# Nanobody variants against PTS sugar transporter subunit IIA

Target, PTS sugar transporter subunit IIA: MKDYETRDNLFRSICNELENKHVIKKNFVEQLEEREKVSSTAFGRVAIPHSLQMDALKTQGYIALSPKGIKWGDNENEVNLVFLLAVNKNNKSSYRNIFDDLSQIAVDPKNIVLLIHTKTYKEFIDKLASLL

Starting nanobody, numbered sequentially rather than by an antibody scheme: QVQLQESGGGLVQAGGSLRLSCAASGTSLGSLLSGWYRQAPGKEREFVATILRLGLPNYADSVKGRFTISRDNAKNTVYLQMNSLKPEDTAVYYCAVEDFDGLLRFYWGQGTQVTVSS

Predicted starting complex, target first:
């Protein structure tokens, strides 16, 4: 299972889905990779991949949960929770709170376990709020 | 307009310590993340340490256990405490901030030289 759950595999999978839903343009995966080259967006078991261009067709978060862990590039971190953010610069207001909230709860691995059991974006956000 | 002012570099003996400071203006260090990068002569710029707005840090393997990043939100300043310095730590150290309030851009300081003599 670890062989199928690398950062690069995850990025391709998410970007195919978001492109099919008309959320992003084709070059979004390269933008994510460019940002990761500056410094890893993984902090412990949580990653917050995003682009610097803010040129997505729609602003949308995408949550990926992996109890087994995702190898995050060349980093030794195995990531259980990925919050990927596609941003349209004209509609960006709500996602700053998510990054703050994730960083606040990520220090306790029990919080990550509770979050990985959620099934929808709304359920994830509601659970995250309850842990604050 | 974002401006970053580094300070605290200099010449130090191997095994010594330095503390770098980076004061930000034109943005809050609370945007998304801030951190330190370095570039030795003839090498590409490399990640050293970053810290999220609420204090969760990340370090390059080469500096874990020796360097500590911290922030002071009241002073809008990020710090890098460098202990047990080695000659291979010699580089220009750059402060950087990822600004989340305008465009998602990395803003870079001018850099401060750290030289570790053997």
């Amino acid at each position: 299972m670890k062989d199928y759950e690398t950062r690069d595999n995850l990025f391709r999978s998410i970007c195919n889905e978001l492109e099919n839903k008309h959320v992003i343009k084709k070059n979004f995966v390269e933008q994510l990779e460019e940002r990761e080259k500056v410094s890893s967006t993984a902090f412990g078991r949580v990653a917050i991949p995003h682009s610097l261009q803010m040129d997505a067709l729609k602003t949308q978060g995408y949550i990926a949960l992996s109890p087994k862990g995702i190898k995050w590039g060349d980093n030794e971190n195995e990531v259980n929770l990925v919050f990927l953010l596609a941003v349209n610069k004209n509609n960006k207001s709500s996602y700053r709170n998510i990054f703050d909230d994730l960083s606040q709860i990520a220090v306790d691995p029990k919080n990550i376990v509770l979050l990985i059991h959620t099934k929808t974006y709304k359920e994830f956000i509601d659970k995250l709020a309850s842990l604050l | 307009q974002v401006q970053l002012q580094e300070s605290g570099g200099g010449l130090v003996q191997a095994g010594g310590s330095l503390r770098l400071s980076c004061a930000a203006s034109g943005t809050s260090l609370g945007s998304l993340l801030s951190g330190w990068y370095r570039q030795a002569p003839g090498k590409e710029r490399e990640f050293v340490a970053t810290i999220l707005r609420l204090g969760l840090p990340n370090y390059a393997d080469s500096v874990k256990g020796r360097f500590t990043i911290s922030r002071d939100n009241a002073k809008n300043t990020v710090y890098l405490q460098m202990n047990s310095l080695k000659p291979e730590d010699t580089a220009v150290y750059y402060c950087a901030v990822e600004d989340f309030d305008g465009l998602l851009r990395f803003y870079w300081g001018q850099g401060t030289q750290v030289t570790v003599s053997s």

Every structure and outcome here is a computed view of the interface, not a laboratory measurement.

## Leu52Tyr and Phe100Glu

With Leu52Tyr and Phe100Glu, the binder is predicted to bind far more loosely. In the parent sequence, Leu52 touches target Phe43 and Ser103, while Phe100 meets target Tyr95, Arg96 and Phe99. The variant has no reliable pose, so crowding by tyrosine or burial of glutamate is conjecture. Neither is kept.

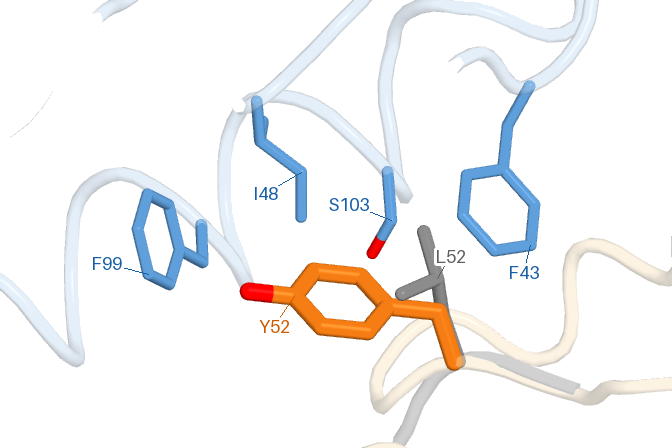
Leu52Tyr overlaid on the parent pose, old side chain gray and new orange, with target Phe43, Ile48 and Ser103 in blue. These views use one predicted model apiece and draw its polar contacts as dashes; the text goes by what most predictions agree on, which may be fewer bonds.

## Leu33Ile and Leu104Met

When Leu33Ile and Leu104Met go in, predicted affinity rises. In CDR1, Ile33 retains target Phe43 and adds Ile48. In CDR3, Met104 gives up leucine's contacts with target Leu52, Met54 and Val87. Isoleucine's extra hydrophobic packing is the likelier benefit, though it is not isolated. This variant becomes the parent sequence.

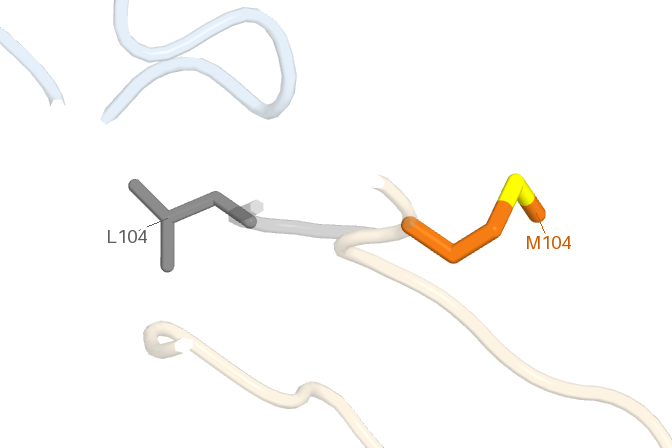
Leu104Met, with the earlier binder overlaid on the variant's pose.

## Asn58Phe

Carrying Asn58Phe, the binder is expected to bind far less readily. In CDR2, Asn58 hydrogen-bonds to the backbone of target Ala42 and rests against Phe43. A phenyl ring is bulkier and cannot form that bond, which may explain why no dependable pose emerges. Asn58 stays.

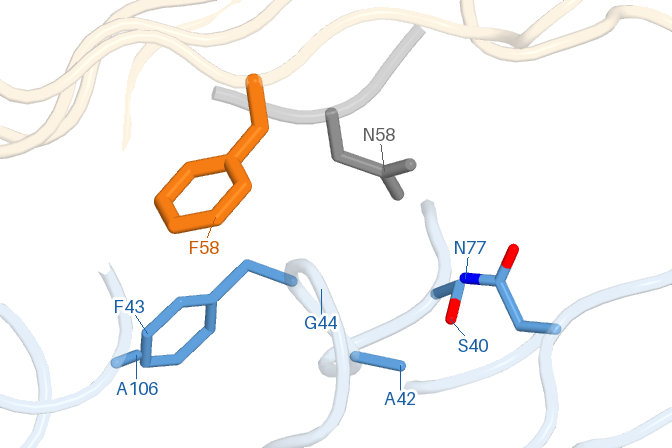
Asn58Phe beside target Ala42 and Phe43.

## Ser31Lys and Arg105Ile

Ser31Lys and Arg105Ile yield a much looser binder in the prediction. Ser31 has no lasting contact, whereas Lys31 brings a positive charge near target Arg96. Ile105 loses arginine's contact with target Leu52. Repulsion and lost packing could both contribute, and the pair is dropped.

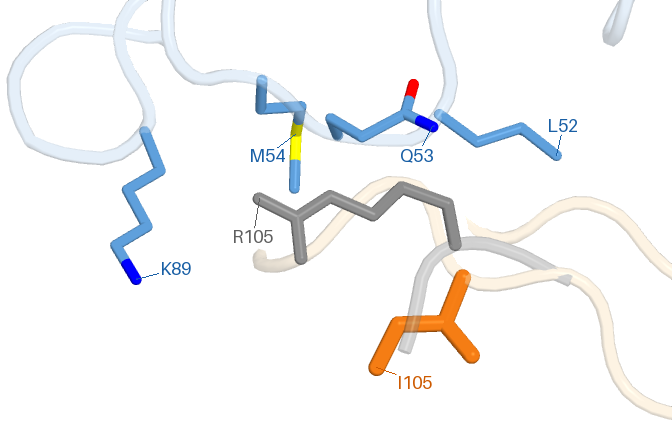
Arg105Ile near target Leu52, Gln53 and Met54.

## Leu52Lys and Asp101Lys

With Leu52Lys and Asp101Lys, modelled binding is far looser. No trustworthy pose results. Asp101 forms a salt bridge with target Arg96, which lysine would probably repel, and Lys52 puts a charge where leucine meets target Phe43. The parent sequence stands.

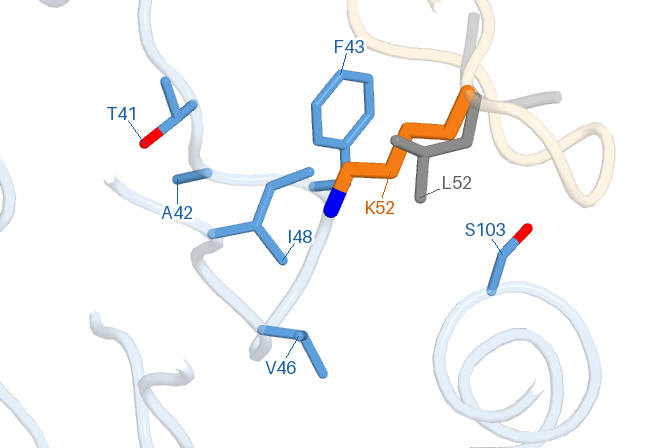
Leu52Lys overlaid on the parent pose, near target Phe43, Ile48 and Ser103.

## Ile33Leu and Arg105Lys

When Ile33Leu and Arg105Lys are introduced, computed affinity falls. Leu33 holds target Phe43 but loses Ile48, and Lys105 lacks arginine's contact with target Leu52. Both replacements preserve charge, suggesting that side-chain shape matters. Neither carries forward.

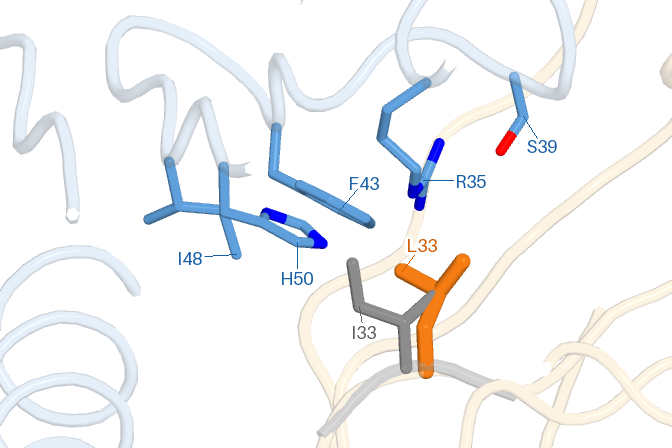
Ile33Leu beside target Phe43 and Ile48.

## Leu52Asn and Arg105Pro

Given Leu52Asn and Arg105Pro, the binder is predicted to bind much less readily. It cannot be placed with confidence. Polar asparagine may suit target Phe43 less than leucine does, while proline removes the arginine touching target Leu52 and could distort CDR3. Both are discarded.

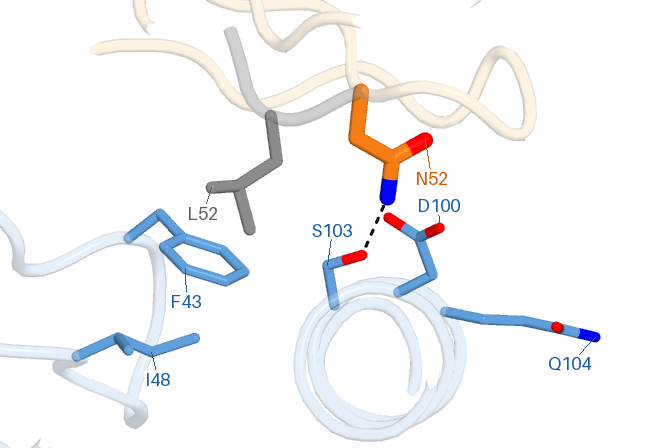
Leu52Asn near target Phe43, Ile48 and Ser103.

## Leu54Arg and Asn58Leu

Leu54Arg and Asn58Leu together yield far looser computed binding. Arginine might complement target Asp100, which Leu54 touches, but there is no reliable pose to check. Leucine's side chain cannot reproduce the Asn58 hydrogen bond to target Ala42, a plausible cost given Asn58Phe. The parent sequence is unchanged.

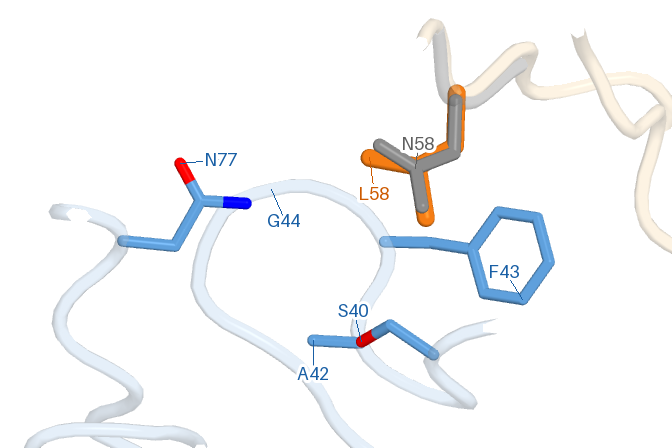
Asn58Leu overlaid on the parent pose, beside target Ala42 and Phe43.

## Leu54Tyr

With Leu54Tyr, the binder is expected to bind more tightly. Leucine touches target Asp100, whereas tyrosine lies against Ser103 and Gln104, farther along the helix. Binder Arg53 regains packing against target Asp100. The broader ring probably covers this helical surface better. Tyr54 joins the parent sequence.

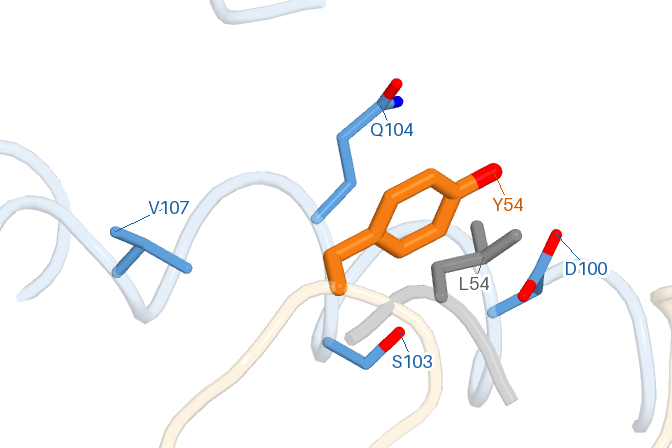
Leu54Tyr alongside target Asp100, Ser103 and Gln104.

## Ile33Leu and Tyr54Phe

When Ile33Leu and Tyr54Phe go in, predicted affinity drops. Leu33 again loses target Ile48. Phe54 retains target Ser103 and Gln104 and adds Asp100, but has no hydroxyl. Either the lost packing or the missing polar group could be responsible. Ile33 and Tyr54 stay.

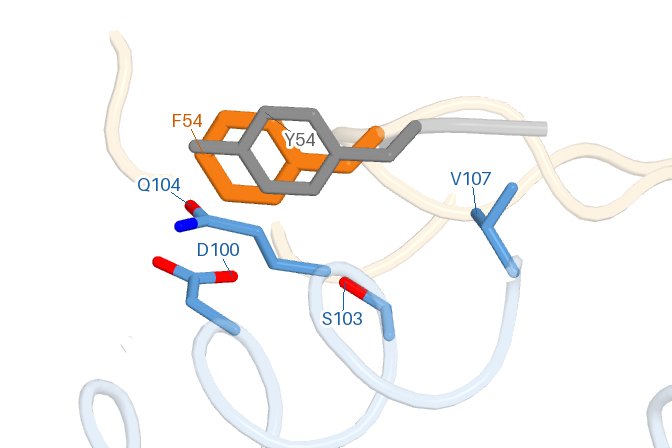
Tyr54Phe alongside target Asp100, Ser103 and Gln104.

## Leu29Gln and Leu52Ala

Carrying Leu29Gln and Leu52Ala, the binder is modelled as binding less readily. Leu29 only grazes target Arg96. Gln29 makes a backbone hydrogen bond to it, but binder Gly30 loses its own. Ala52 keeps target Phe43 and loses Ser103, so the shorter side chain may underfill the site. Neither is retained.

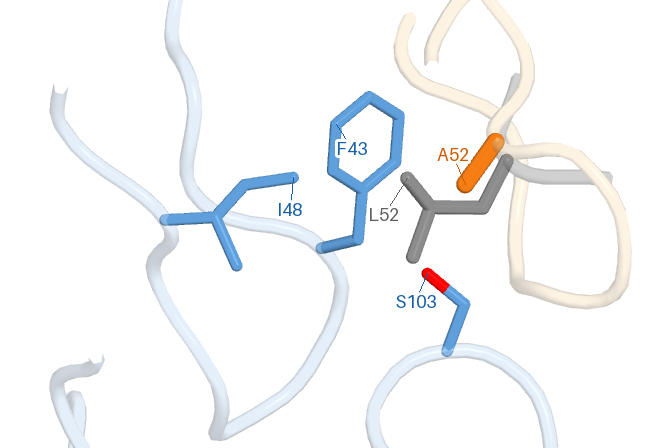
Leu52Ala near target Phe43, Ile48 and Ser103.

## Arg53Tyr and Asn58Trp

Arg53Tyr and Asn58Trp yield much looser predicted binding. Tyrosine cannot supply arginine's salt bridge to target Asp100, and tryptophan is probably too large where asparagine bonds to target Ala42. Without a credible pose, both remain inferences. The variant is set aside.

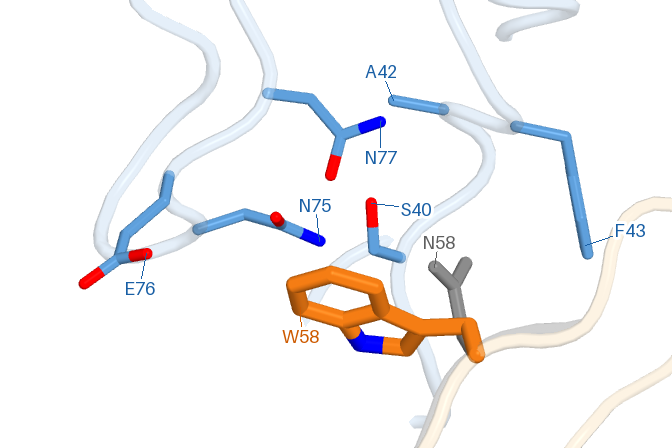
Asn58Trp overlaid on the parent pose, near target Ala42, Phe43 and Asn77.

## Ile33Phe and Arg53Lys

With Ile33Phe and Arg53Lys, computed binding is looser. Phe33 keeps target Phe43 and Ile48 and adds Thr41, but binder Thr50 and Asn58 lose their contacts with target Phe43. Lys53 preserves the salt bridge to target Asp100 without arginine's packing. The larger ring may displace its neighbours, though lysine could also contribute. Both are dropped.

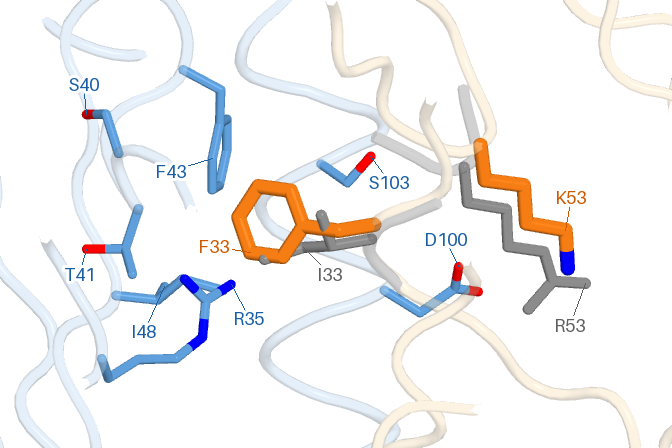
Ile33Phe and Arg53Lys with target Thr41, Phe43, Ile48 and Asp100.

## Thr50Tyr and Tyr54His

When Thr50Tyr and Tyr54His are introduced, expected affinity falls sharply. Like threonine, Tyr50 touches target Phe43, but it also bonds to the target's Ala42 backbone while binder Asn58 loses that bond. Binder Leu32 and Ile33 both lose target Ile48. His54 retains target Ser103 and Gln104 and hydrogen-bonds to Asp100. The disturbed contacts may outweigh the new ones, and the parent sequence stands.

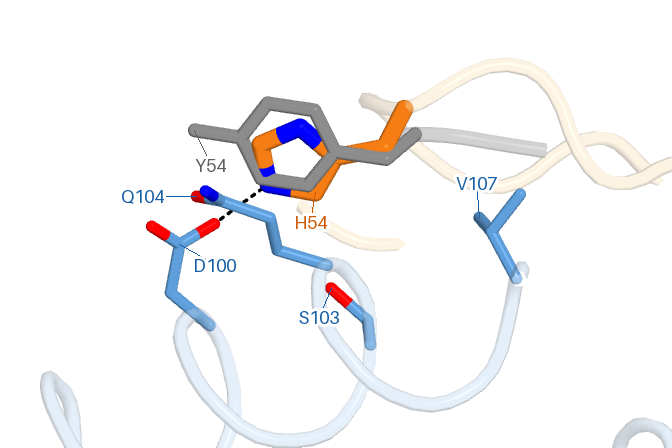
Tyr54His alongside target Asp100, Ser103 and Gln104.

## Gly102Glu and Met104Ile

Given Gly102Glu and Met104Ile, the binder is predicted to bind more readily. Both old residues merely brush target Met54. Glu102 now rests against target Lys92, and Ile104 against target His50, Leu85 and Val87. Between them, binder Leu103 gains target Met54 and Lys89. Complementary charge and branched hydrophobic packing may together seat CDR3 better. Both replacements are kept.

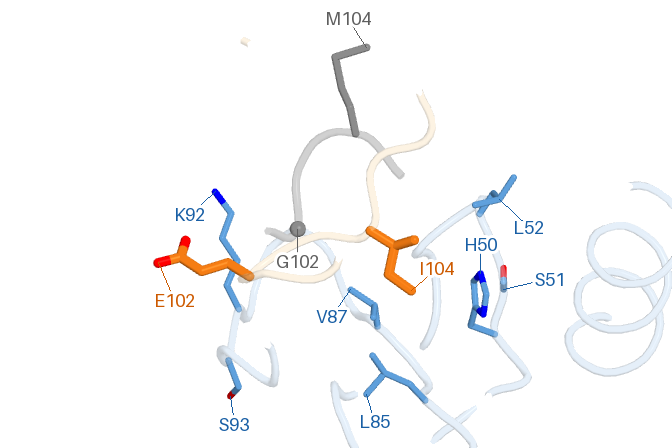
Gly102Glu and Met104Ile near target His50, Leu85, Val87 and Lys92, with the earlier binder overlaid on the variant's pose.

## Leu33Ile, Leu54Tyr, Gly102Glu and Leu104Ile combined

The best design carries these four replacements. Its interface is confidently modelled, and its predicted binding is far better than the starting nanobody's.

Final sequence: QVQLQESGGGLVQAGGSLRLSCAASGTSLGSLISGWYRQAPGKEREFVATILRYGLPNYADSVKGRFTISRDNAKNTVYLQMNSLKPEDTAVYYCAVEDFDELIRFYWGQGTQVTVSS

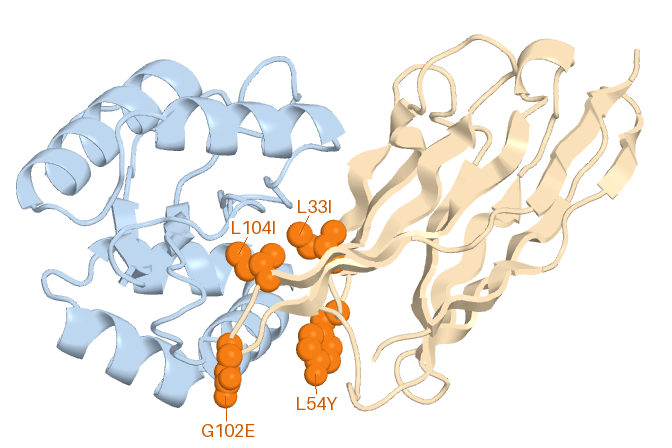
The whole final complex, target pale blue and binder pale orange, with side chains that differ from the start as orange spheres.

The predictions favor moderately sized side chains around target Phe43: binder Ile33, which also reaches target Ile48, along with Thr50, Leu52 and Leu56. They favor Asn58 for bonding to the target's Ala42 backbone, and Tyr54 along the target helix, where in the final model it also hydrogen-bonds to Asp100, the salt-bridge partner of binder Arg53. Only positions 54 and 58 are tested alone, so other preferences are less certain.

In CDR3, the favored design places acidic Glu98, Asp99 and Glu102 by target Arg35, Arg96 and Lys92, respectively, and hydrophobic Phe100 and Ile104 against target His50 and Leu85.

The predictions argue against hydrophobic replacements of binder Asn58, aromatic bulk at binder positions 33, 50 and 52, a small or polar residue at 52, loss of Arg105, and added lysines near target Arg96.